# Shaping an antibody Fv against a Clostridium DUF3783 protein

The starting design is an antibody Fv modelled against a DUF3783 domain-containing protein from Clostridium. Residues are numbered sequentially along each chain, not by an antibody scheme.

Target: MLENDKMILIYGLNEQESNAFKKIASEYNLPKHKIIKNDMGKMTIRDILDGLNLEVFNVDLPEEKIILFNNFTDEQLKYTINLIRETFDFSPILAVITPTSIEWTFENLLEHLIEEREWFKKQKNK

Starting design: VH: QVELVQSGAEVKKPGESLKISCKGSGYFFEIYYIGWVRQAPGKGLEWMGIIDPGESYARYSPSFQGQVTISADKSISTAYLQWSSLKASDTAMYYCATFLMIDGGFQYWGQGTLVTVSS VL: DIALTQPASVSGSPGQSITISCTGTSSDVEDYDSFSWYQQHPGKAPKLMIYDNRIRHSGVSNRFSGSKSGNTASLTISGLQAEDEADYYCSSFVYSLGRVVFGGGTKLTVL

A model of the two together, with the target as the first chain:
């Protein structure tokens, strides 16, 4: 377990989707969540989790929907992911924050997760 | 607690097909990749490939590309390794293990499935 | 072709420190990325000890430490104990090639 708070980080949901997430988070008593915005791309995952507000330039981040989980037990993770899937029609990239990724900037982590997905698709096409 | 339970030992003849399984429990199956690792008797570990069980995309070591099929059924939290035509050289212990690409390591391992192929 | 080279065997006495090396030597790879280390006792599945070059897996003793310099990873075991006698494998995830490779393994004998 990481020492940071149990938390959900969310990127790329539109306003309607974000409001729907807030509703299920309240209704089902999910851990707190934060919305990652483009101006947070140069922040590390640790800084975002700790609530630091760094003034940075907007970064051209890929248009993807991503949900990151910090310090969830496996049972909580299964419960929360199933709830997300029952609530939404979109398929976000889902990942856990690890001792490795917590030190990465959001921009780097986002690019890496997209590359992982595309990496498998390239193999399938060949 | 994370657990990977593999199907039992197999004794087969050359040319026969085989599909072995790796069932995960104690975690959300789709969060982790599942890798397959071969260990011939008295030999080292060889990576065969990995699969994203959520998207069912598999990636293979060049040595095993076209030789085996890696698949998954997320509805029952199970990954598979399959041969269409076994060879005597396929005699080995086969492990499944969880993998997170960002960490670069195999965190949890199944108990292994011994496959013996002899004429 | 990707390869990782380990010594075939190392030995040490109880209480000593030993280091096992793991070197990526293939000309097709500019950088070997994340290294990991596995312990395997006879008849048992491998157990992850170190990942991402230096991070100990949950429950692994702090007697085990990992480091990386260039394309060479090192596993150091301090305060050797009899139960450390096992085979040790290094592995690298070479992200640019999308491949995992294992070293040939090192037999550690505790005398």
């Amino acid at each position: 377990m990481l020492e940071n708070d149990k938390m959900i980080l969310i990127y790329g949901l539109n306003e309607q989707e974000s409001n729907a997430f807030k509703k299920i988070a309240s209704e089902y008593n999910l851990p707190k969540h934060k919305i990652i915005k483009n101006d947070m791309g140069k922040m590390t995952i640790r800084d975002i989790l700790d609530g630091l507000n760094l003034e940075v330039f907007n970064v051209d981040l890929p248009e993807e929907k991503i949900i990151l989980f910090n310090n969830f037990t496996d049972e909580q993770l299964k419960y929360t992911i199933n709830l997300i899937r029952e609530t939404f029609d979109f398929s976000p990239i889902l990942a856990v924050i690890t001792p490795t990724s917590i030190e990465w900037t959001f921009e780097n982590l986002l690019e890496h997760l997209i590359e992982e997905r595309e990496w498998f698709k390239k193999q399938k096409n060949k | 607690q994370v657990e990977l339970v593999q199907s039992g030992a197999e004794v087969k003849k050359p040319g026969e097909s085989l599909k072995i399984s790796c069932k995960g429990s104690g975690y959300f199956f789709e969060i982790y990749y599942i890798g397959w690792v071969r260990q011939a008797p008295g030999k080292g570990l060889e990576w065969m490939g990995i699969i994203d069980p959520g998207e069912s995309y598999a990636r293979y070591s060049p040595s095993f590309q076209g030789q085996v099929t890696i698949s998954a059924d997320k509805s029952i939290s199970t990954a598979y390794l399959q041969w269409s035509s076994l060879k005597a050289s396929d005699t080995a212990m086969y492990y499944c293990a969880t993998f997170l690409m960002i960490d670069g390591g195999f965190q949890y391992w199944g108990q292994g499935t011994l496959v013996t192929v002899s004429s | 072709d990707i390869a990782l080279t380990q010594p075939a065997s190392v030995s040490g006495s109880p209480g000593q420190s030993i280091t096992i090396s793991c070197t990526g030597t293939s000309s097709d790879v500019e950088d070997y990325d994340s290294f990991s280390w596995y312990q395997q006792h006879p008849g048992k599945a491998p157990k992850l000890m170190i990942y991402d070059n230096r991070i100990r897996h949950s429950g692994v003793s702090n007697r085990f430490s990992g480091s990386k310099s260039g394309n060479t990873a090192s596993l150091t075991i301090s305060g050797l104990q009899a139960e450390d006698e096992a085979d040790y494998y290094c592995s690298s995830f070479v992200y640019s090639l999308g491949r995992v490779v294992f070293g040939g393994g090192t037999k550690l004998t505790v005398l």

The heavy chain supplies most of the interface. Its CDR-H1 lies along the target helix running from D74 to R85, while heavy-chain Y33, I50, D52, Y57, R59 and M101 gather around target E116, W119 and F120. In CDR-H3, heavy-chain I102 rests against target S101, W104 and H112, and heavy-chain D103 hydrogen-bonds to target T98 and T100. The light chain meets target P99 and T100 through CDR-L2, and target H112 and E115 through CDR-L3.

All structures and binding outcomes here are computed, not measured.

1. Problem: Assess whether heavy-chain Y57G + light-chain Y95F damages binding to the target. Solution: It doesn't; predicted binding is stable. Heavy-chain Y57 lies against target F120, K121 and K124, whereas glycine only grazes F120. Without its hydroxyl, light-chain residue 95 loses a hydrogen bond to target E115, but the ring contacts H112, E115 and W119. Either the lost contacts matter little or the changes offset each other. The starting design stays.

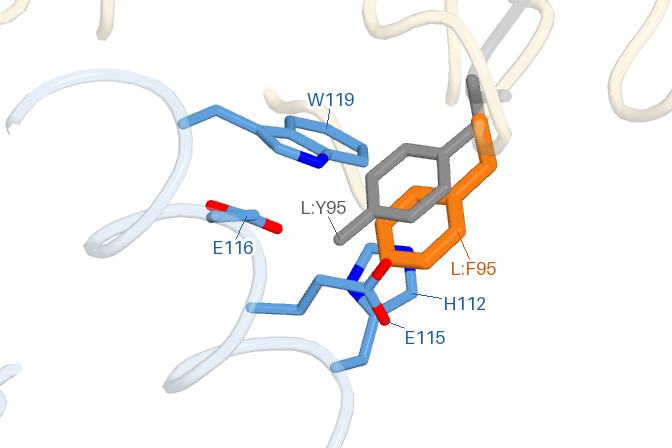
Light-chain Y95F, with the old side chain in gray, the new one in orange, and target H112, E115, E116 and W119 in blue. These views use one predicted model apiece and draw its polar contacts as dashes; the text follows the consensus of the predictions, so the two can differ.

2. Problem: Does light-chain R54S improve complementarity at the interface? Solution: No, modelled binding is essentially unchanged. Neither arginine nor serine makes lasting contact with the target from this CDR-L2 position, so the charge appears dispensable. The mutation is set aside.

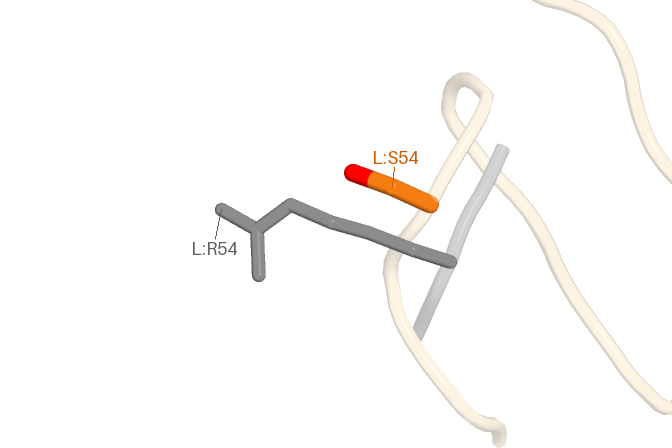
Light-chain R54S, with no target residue near enough to draw.

3. Problem: Would heavy-chain Y57G+I102V + light-chain Y95F help or hurt the interaction? Solution: Help, by prediction. Only heavy-chain I102V separates this from variant 1, so it makes the difference in this setting. Valine keeps isoleucine's contacts with target S101 and W104 but gives up H112, suggesting that a shorter branched side chain fits this hollow more comfortably. All three mutations carry forward in the best design so far.

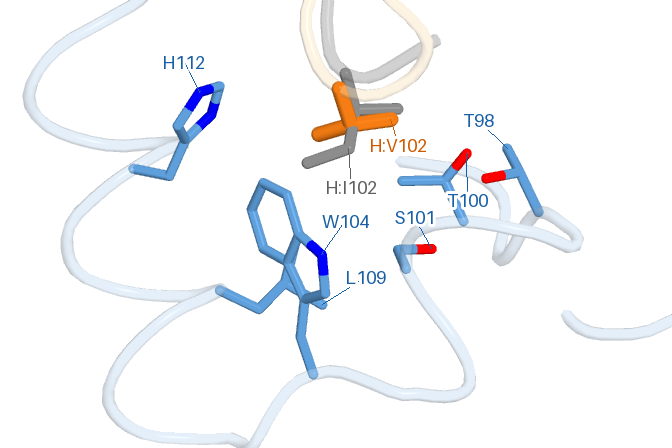
Heavy-chain I102V among target S101, W104, L109 and H112.

4. Problem: Does heavy-chain A58L strengthen the binder's hold on the target? Solution: No, computed binding stays roughly where it is. Alanine at this CDR-H2 position just brushes target Q123, and leucine adds only a glancing touch on F120. The extra hydrophobic surface probably finds little to bury against, and alanine stays.

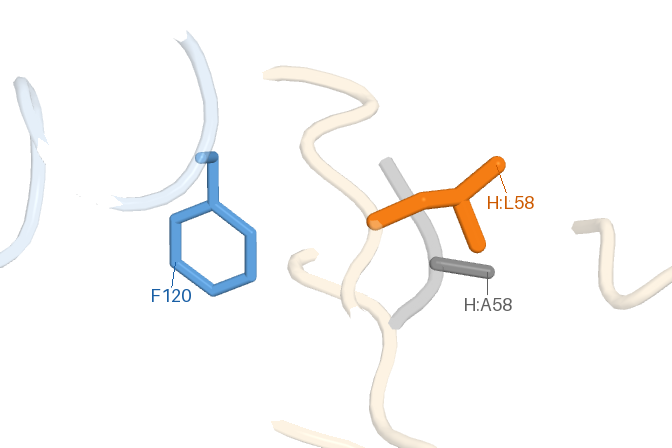
Heavy-chain A58L beside target F120.

5. Problem: Can you tell whether heavy-chain V102S + light-chain F95T damages the interface? Solution: Yes, binding is predicted to suffer badly. Beforehand, the valine sits against target S101 and W104, and the phenylalanine against H112 and E115. The variant cannot be placed reliably on the target, so its contacts are unknown. Small polar side chains plausibly fail to replace that nonpolar packing, though the blame cannot be divided. Both mutations are dropped.

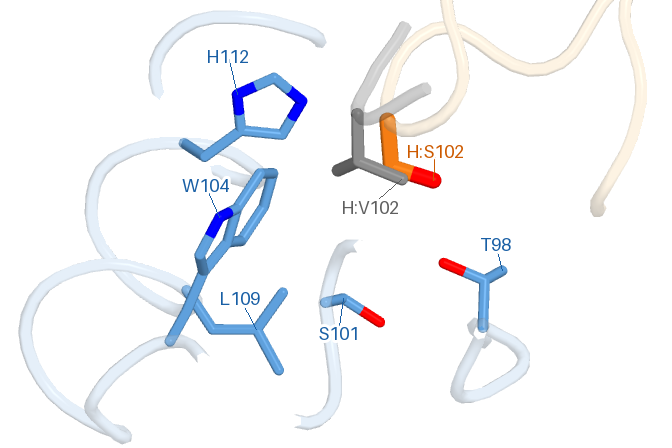
Heavy-chain V102S with target S101, W104, L109 and H112.

6. Problem: What does heavy-chain E30Q+D52L+V102G do to affinity for the target? Solution: It sharply lowers predicted affinity. In the best design so far, heavy-chain E30 forms a salt bridge with target R85, heavy-chain D52 meets target F120, and heavy-chain V102 meets target S101 and W104. No trustworthy arrangement emerges for the variant. Glutamine removes the bridging charge, leucine replaces an acid with hydrophobic bulk, and glycine removes a side chain; any could contribute. None is kept.

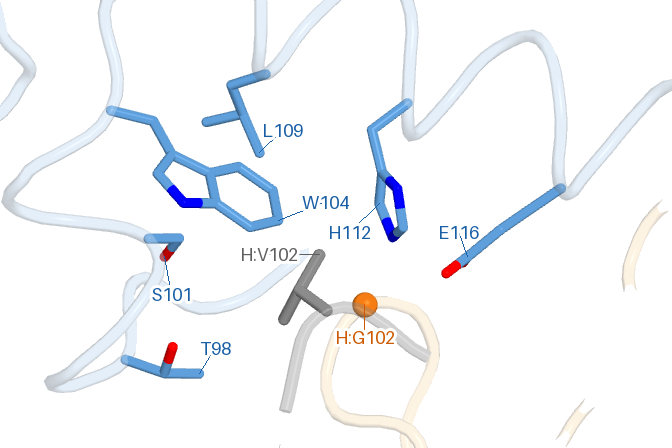
Heavy-chain V102G with target S101, W104, H112 and E116.

7. Problem: Assess whether light-chain F95A damages binding. Solution: It does; modelled binding suffers. Phenylalanine lies against target H112 and E115, while alanine keeps no lasting contact. This single mutation suggests that the ring's reach and broad surface matter, and it may explain part of variant 5. Phenylalanine stays.

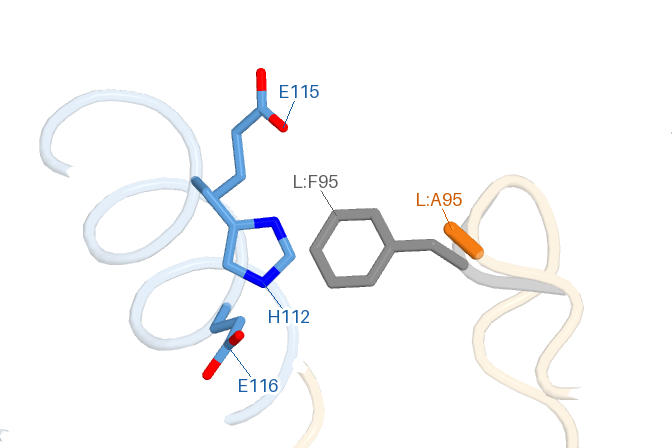
Light-chain F95A facing target H112, E115 and E116.

8. Problem: Does light-chain V94F improve complementarity with the target? Solution: Yes, predicted binding improves greatly. Valine has no stable target contact, and phenylalanine only skims target W119, too little to explain so large a gain. The ring may instead help shape CDR-L3, where light-chain F93 and F95 already meet the target. The mutation joins the best design so far.

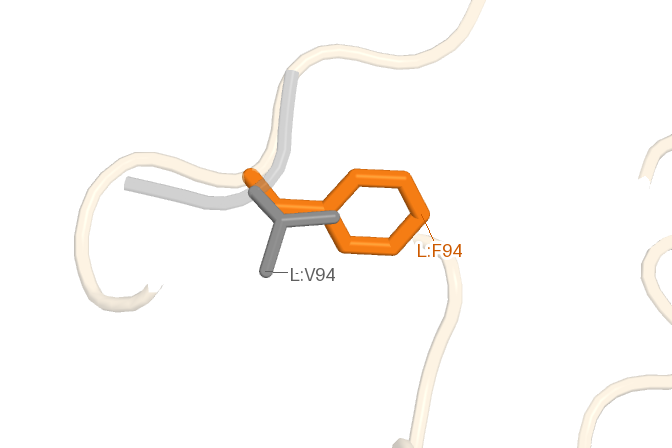
Light-chain V94F, with no target residue within drawing range.

9. Problem: Would heavy-chain A58Y help or hurt the interaction? Solution: Hurt, according to the prediction. Tyrosine, like alanine, only brushes target F120 and Q123, and light-chain F93 loses its contact with target W119. Since leucine is tolerated here in variant 4, the larger, stiffer ring may be unsettling nearby packing. Alanine remains.

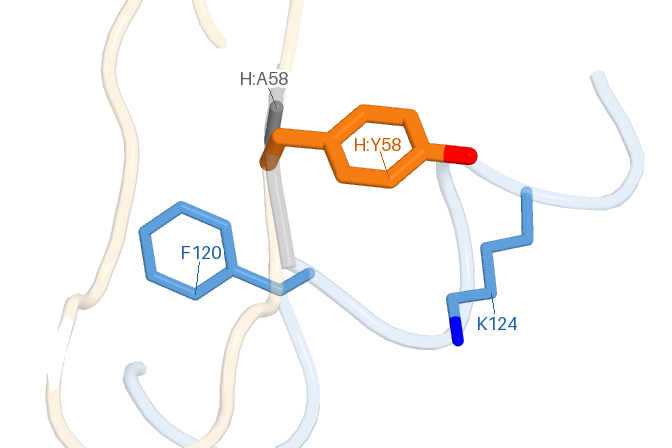
Heavy-chain A58Y near target F120 and K124.

10. Problem: Does heavy-chain I34L+S56G strengthen the binder's hold? Solution: No, expected binding stays about the same. These CDR-H1 and CDR-H2 positions have no persistent target contact before or after mutation, which fits the neutral result. The variant is not adopted.

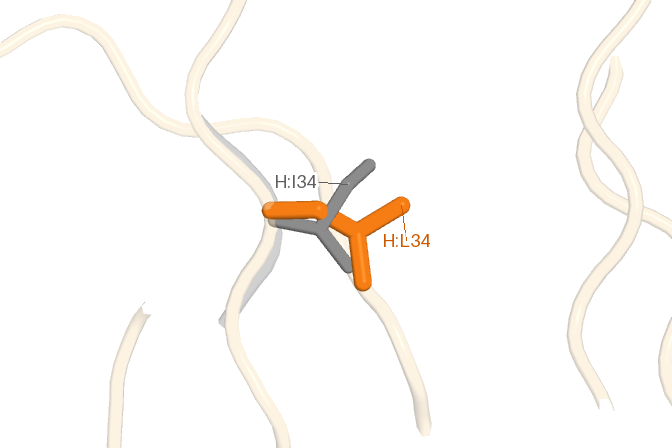
Heavy-chain I34L, with no target residue close enough to show.

11. Problem: Can you tell whether heavy-chain Q107G + light-chain N53D damages the interface? Solution: It doesn't; it is predicted to benefit binding. Neither position holds a target contact in either form, so contacts do not explain the gain. Glycine might ease the backbone at the base of CDR-H3, or aspartate might favorably alter the charge around CDR-L2. Both enter the best design so far.

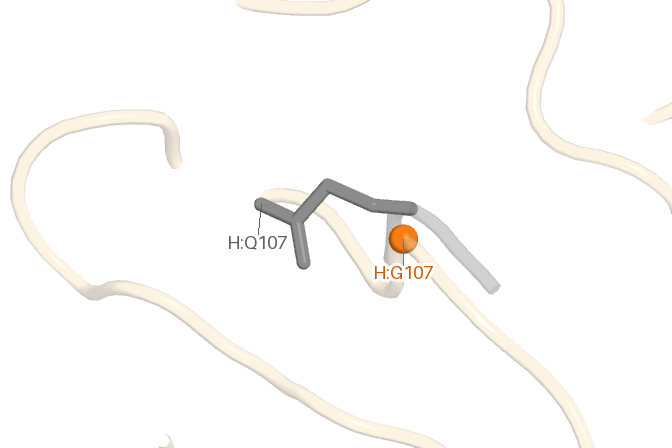
Heavy-chain Q107G, with no target residue near enough to appear.

12. Problem: What does heavy-chain S56G + light-chain R54S+H57P do to affinity? Solution: It lowers computed affinity greatly. None of these residues, old or new, steadily touches the target, and an added contact between heavy-chain I50 and target W119 does not explain the loss. The first two mutations appear in neutral variants earlier, so suspicion falls on the proline, which could distort the backbone at the end of CDR-L2, although it is not tested alone. The variant is discarded.

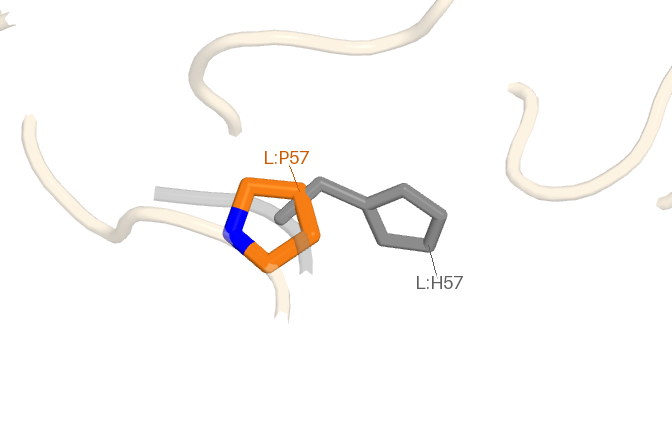
Light-chain H57P, with the target too distant to draw.

13. Problem: Assess whether heavy-chain I34L+G105A + light-chain S34G+R54S damages binding. Solution: It doesn't; predicted binding improves. The mutated positions lack steady target contacts before and after, but others gain them. Heavy-chain I50 now meets target W119, heavy-chain R59 reaches target K122, and heavy-chain Y60 makes a backbone hydrogen bond to target Q123. The Fv may settle differently against the target's C-terminal region, with no single mutation earning the credit. All four join the best design so far.

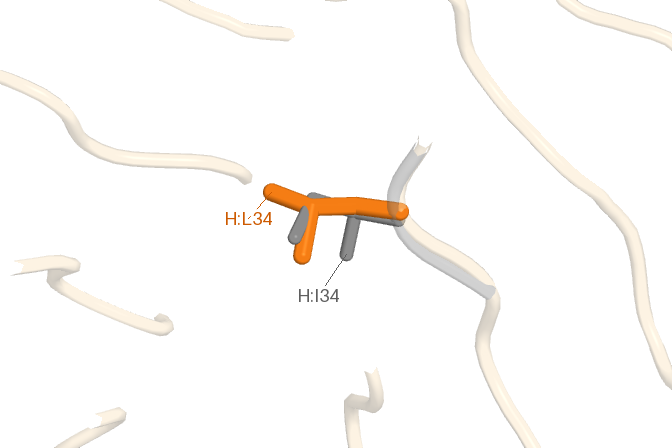
Heavy-chain I34L, with no target residue in drawing range.

14. Problem: Does heavy-chain F28Q improve complementarity at the interface? Solution: No, modelled binding worsens. Phenylalanine spans target K78, I81 and R85, whereas glutamine keeps K78 and I81 but loses R85. Farther off, heavy-chain I50 and R59 lose their respective contacts with target W119 and K122. A ring probably covers isoleucine and the hydrocarbon stems of lysine and arginine better than a polar amide does. Phenylalanine is retained.

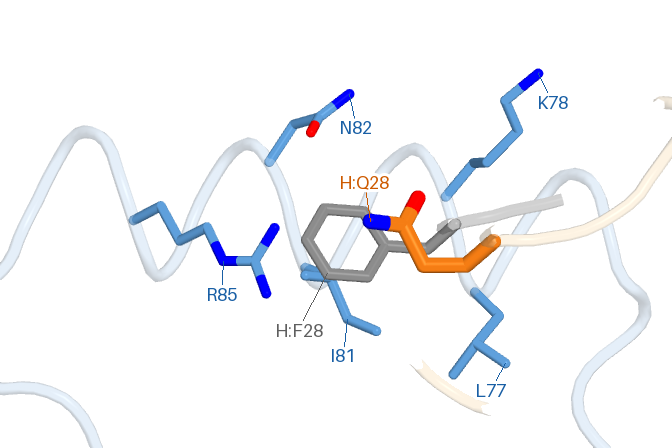
Heavy-chain F28Q alongside target K78, I81, N82 and R85.

15. Problem: Would heavy-chain R59W help or hurt the interaction? Solution: Hurt; binding is predicted to weaken. Arginine hydrogen-bonds to the backbone of target W119 and lies along W119, F120, K122 and Q123. Tryptophan keeps only the packing against W119 and Q123. Heavy-chain Q65 also loses its hydrogen bond to target Q123, and heavy-chain I50 parts from target W119. The site seems to suit a long, flexible donor better than a rigid ring, and arginine stays.

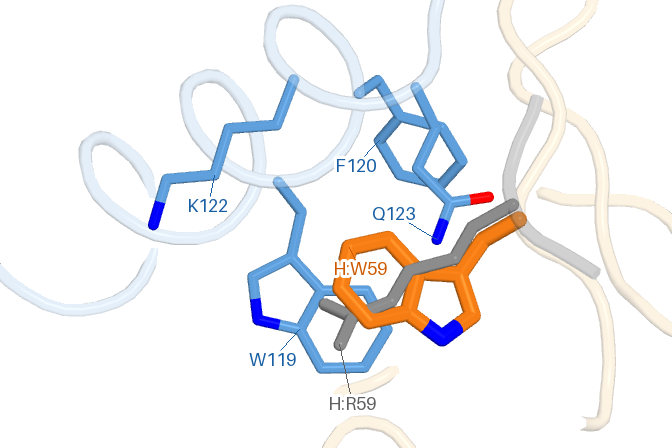
Heavy-chain R59W with target W119, F120, K122 and Q123.

The best design overall is variant 13, which has a confidently modelled interface and is predicted to bind far better than the start. It carries heavy-chain I34L+Y57G+I102V+G105A+Q107G and light-chain S34G+N53D+R54S+V94F+Y95F.

Final design: VH: QVELVQSGAEVKKPGESLKISCKGSGYFFEIYYLGWVRQAPGKGLEWMGIIDPGESGARYSPSFQGQVTISADKSISTAYLQWSSLKASDTAMYYCATFLMVDGAFGYWGQGTLVTVSS VL: DIALTQPASVSGSPGQSITISCTGTSSDVEDYDGFSWYQQHPGKAPKLMIYDDSIRHSGVSNRFSGSKSGNTASLTISGLQAEDEADYYCSSFFFSLGRVVFGGGTKLTVL

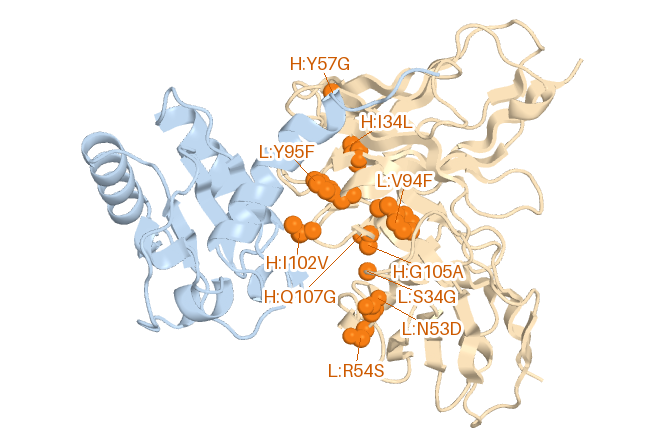
The final complex, with the target in pale blue, the binder in pale orange, and side chains that differ from the start as orange spheres.

Against this target, the predictions favor well-sized nonpolar side chains supported by specific polar contacts. They favor a compact, branched valine at heavy-chain 102 against target S101 and W104, an aromatic ring at light-chain 95 against target H112 and E115, and another at heavy-chain 28 across target K78, I81 and R85. Near target W119, they favor arginine at heavy-chain 59 and phenylalanine at light-chain 94, the latter perhaps acting indirectly.

The modelled interface also retains the salt bridge from heavy-chain E30 to target R85, hydrogen bonds from heavy-chain Y33 to target E116 and from heavy-chain D103 to target T98 and T100, and heavy-chain M101 against target W119 and F120. None of these is tested alone.

The predictions disfavor trading the packing rings for small or polar residues, and placing large aromatics at heavy-chain 58 or 59. Serine or glycine at heavy-chain 102 and proline at light-chain 57 are also suspect, though seen only in combinations. Positions without target contacts deserve care too, since mutations there move predicted binding in both directions.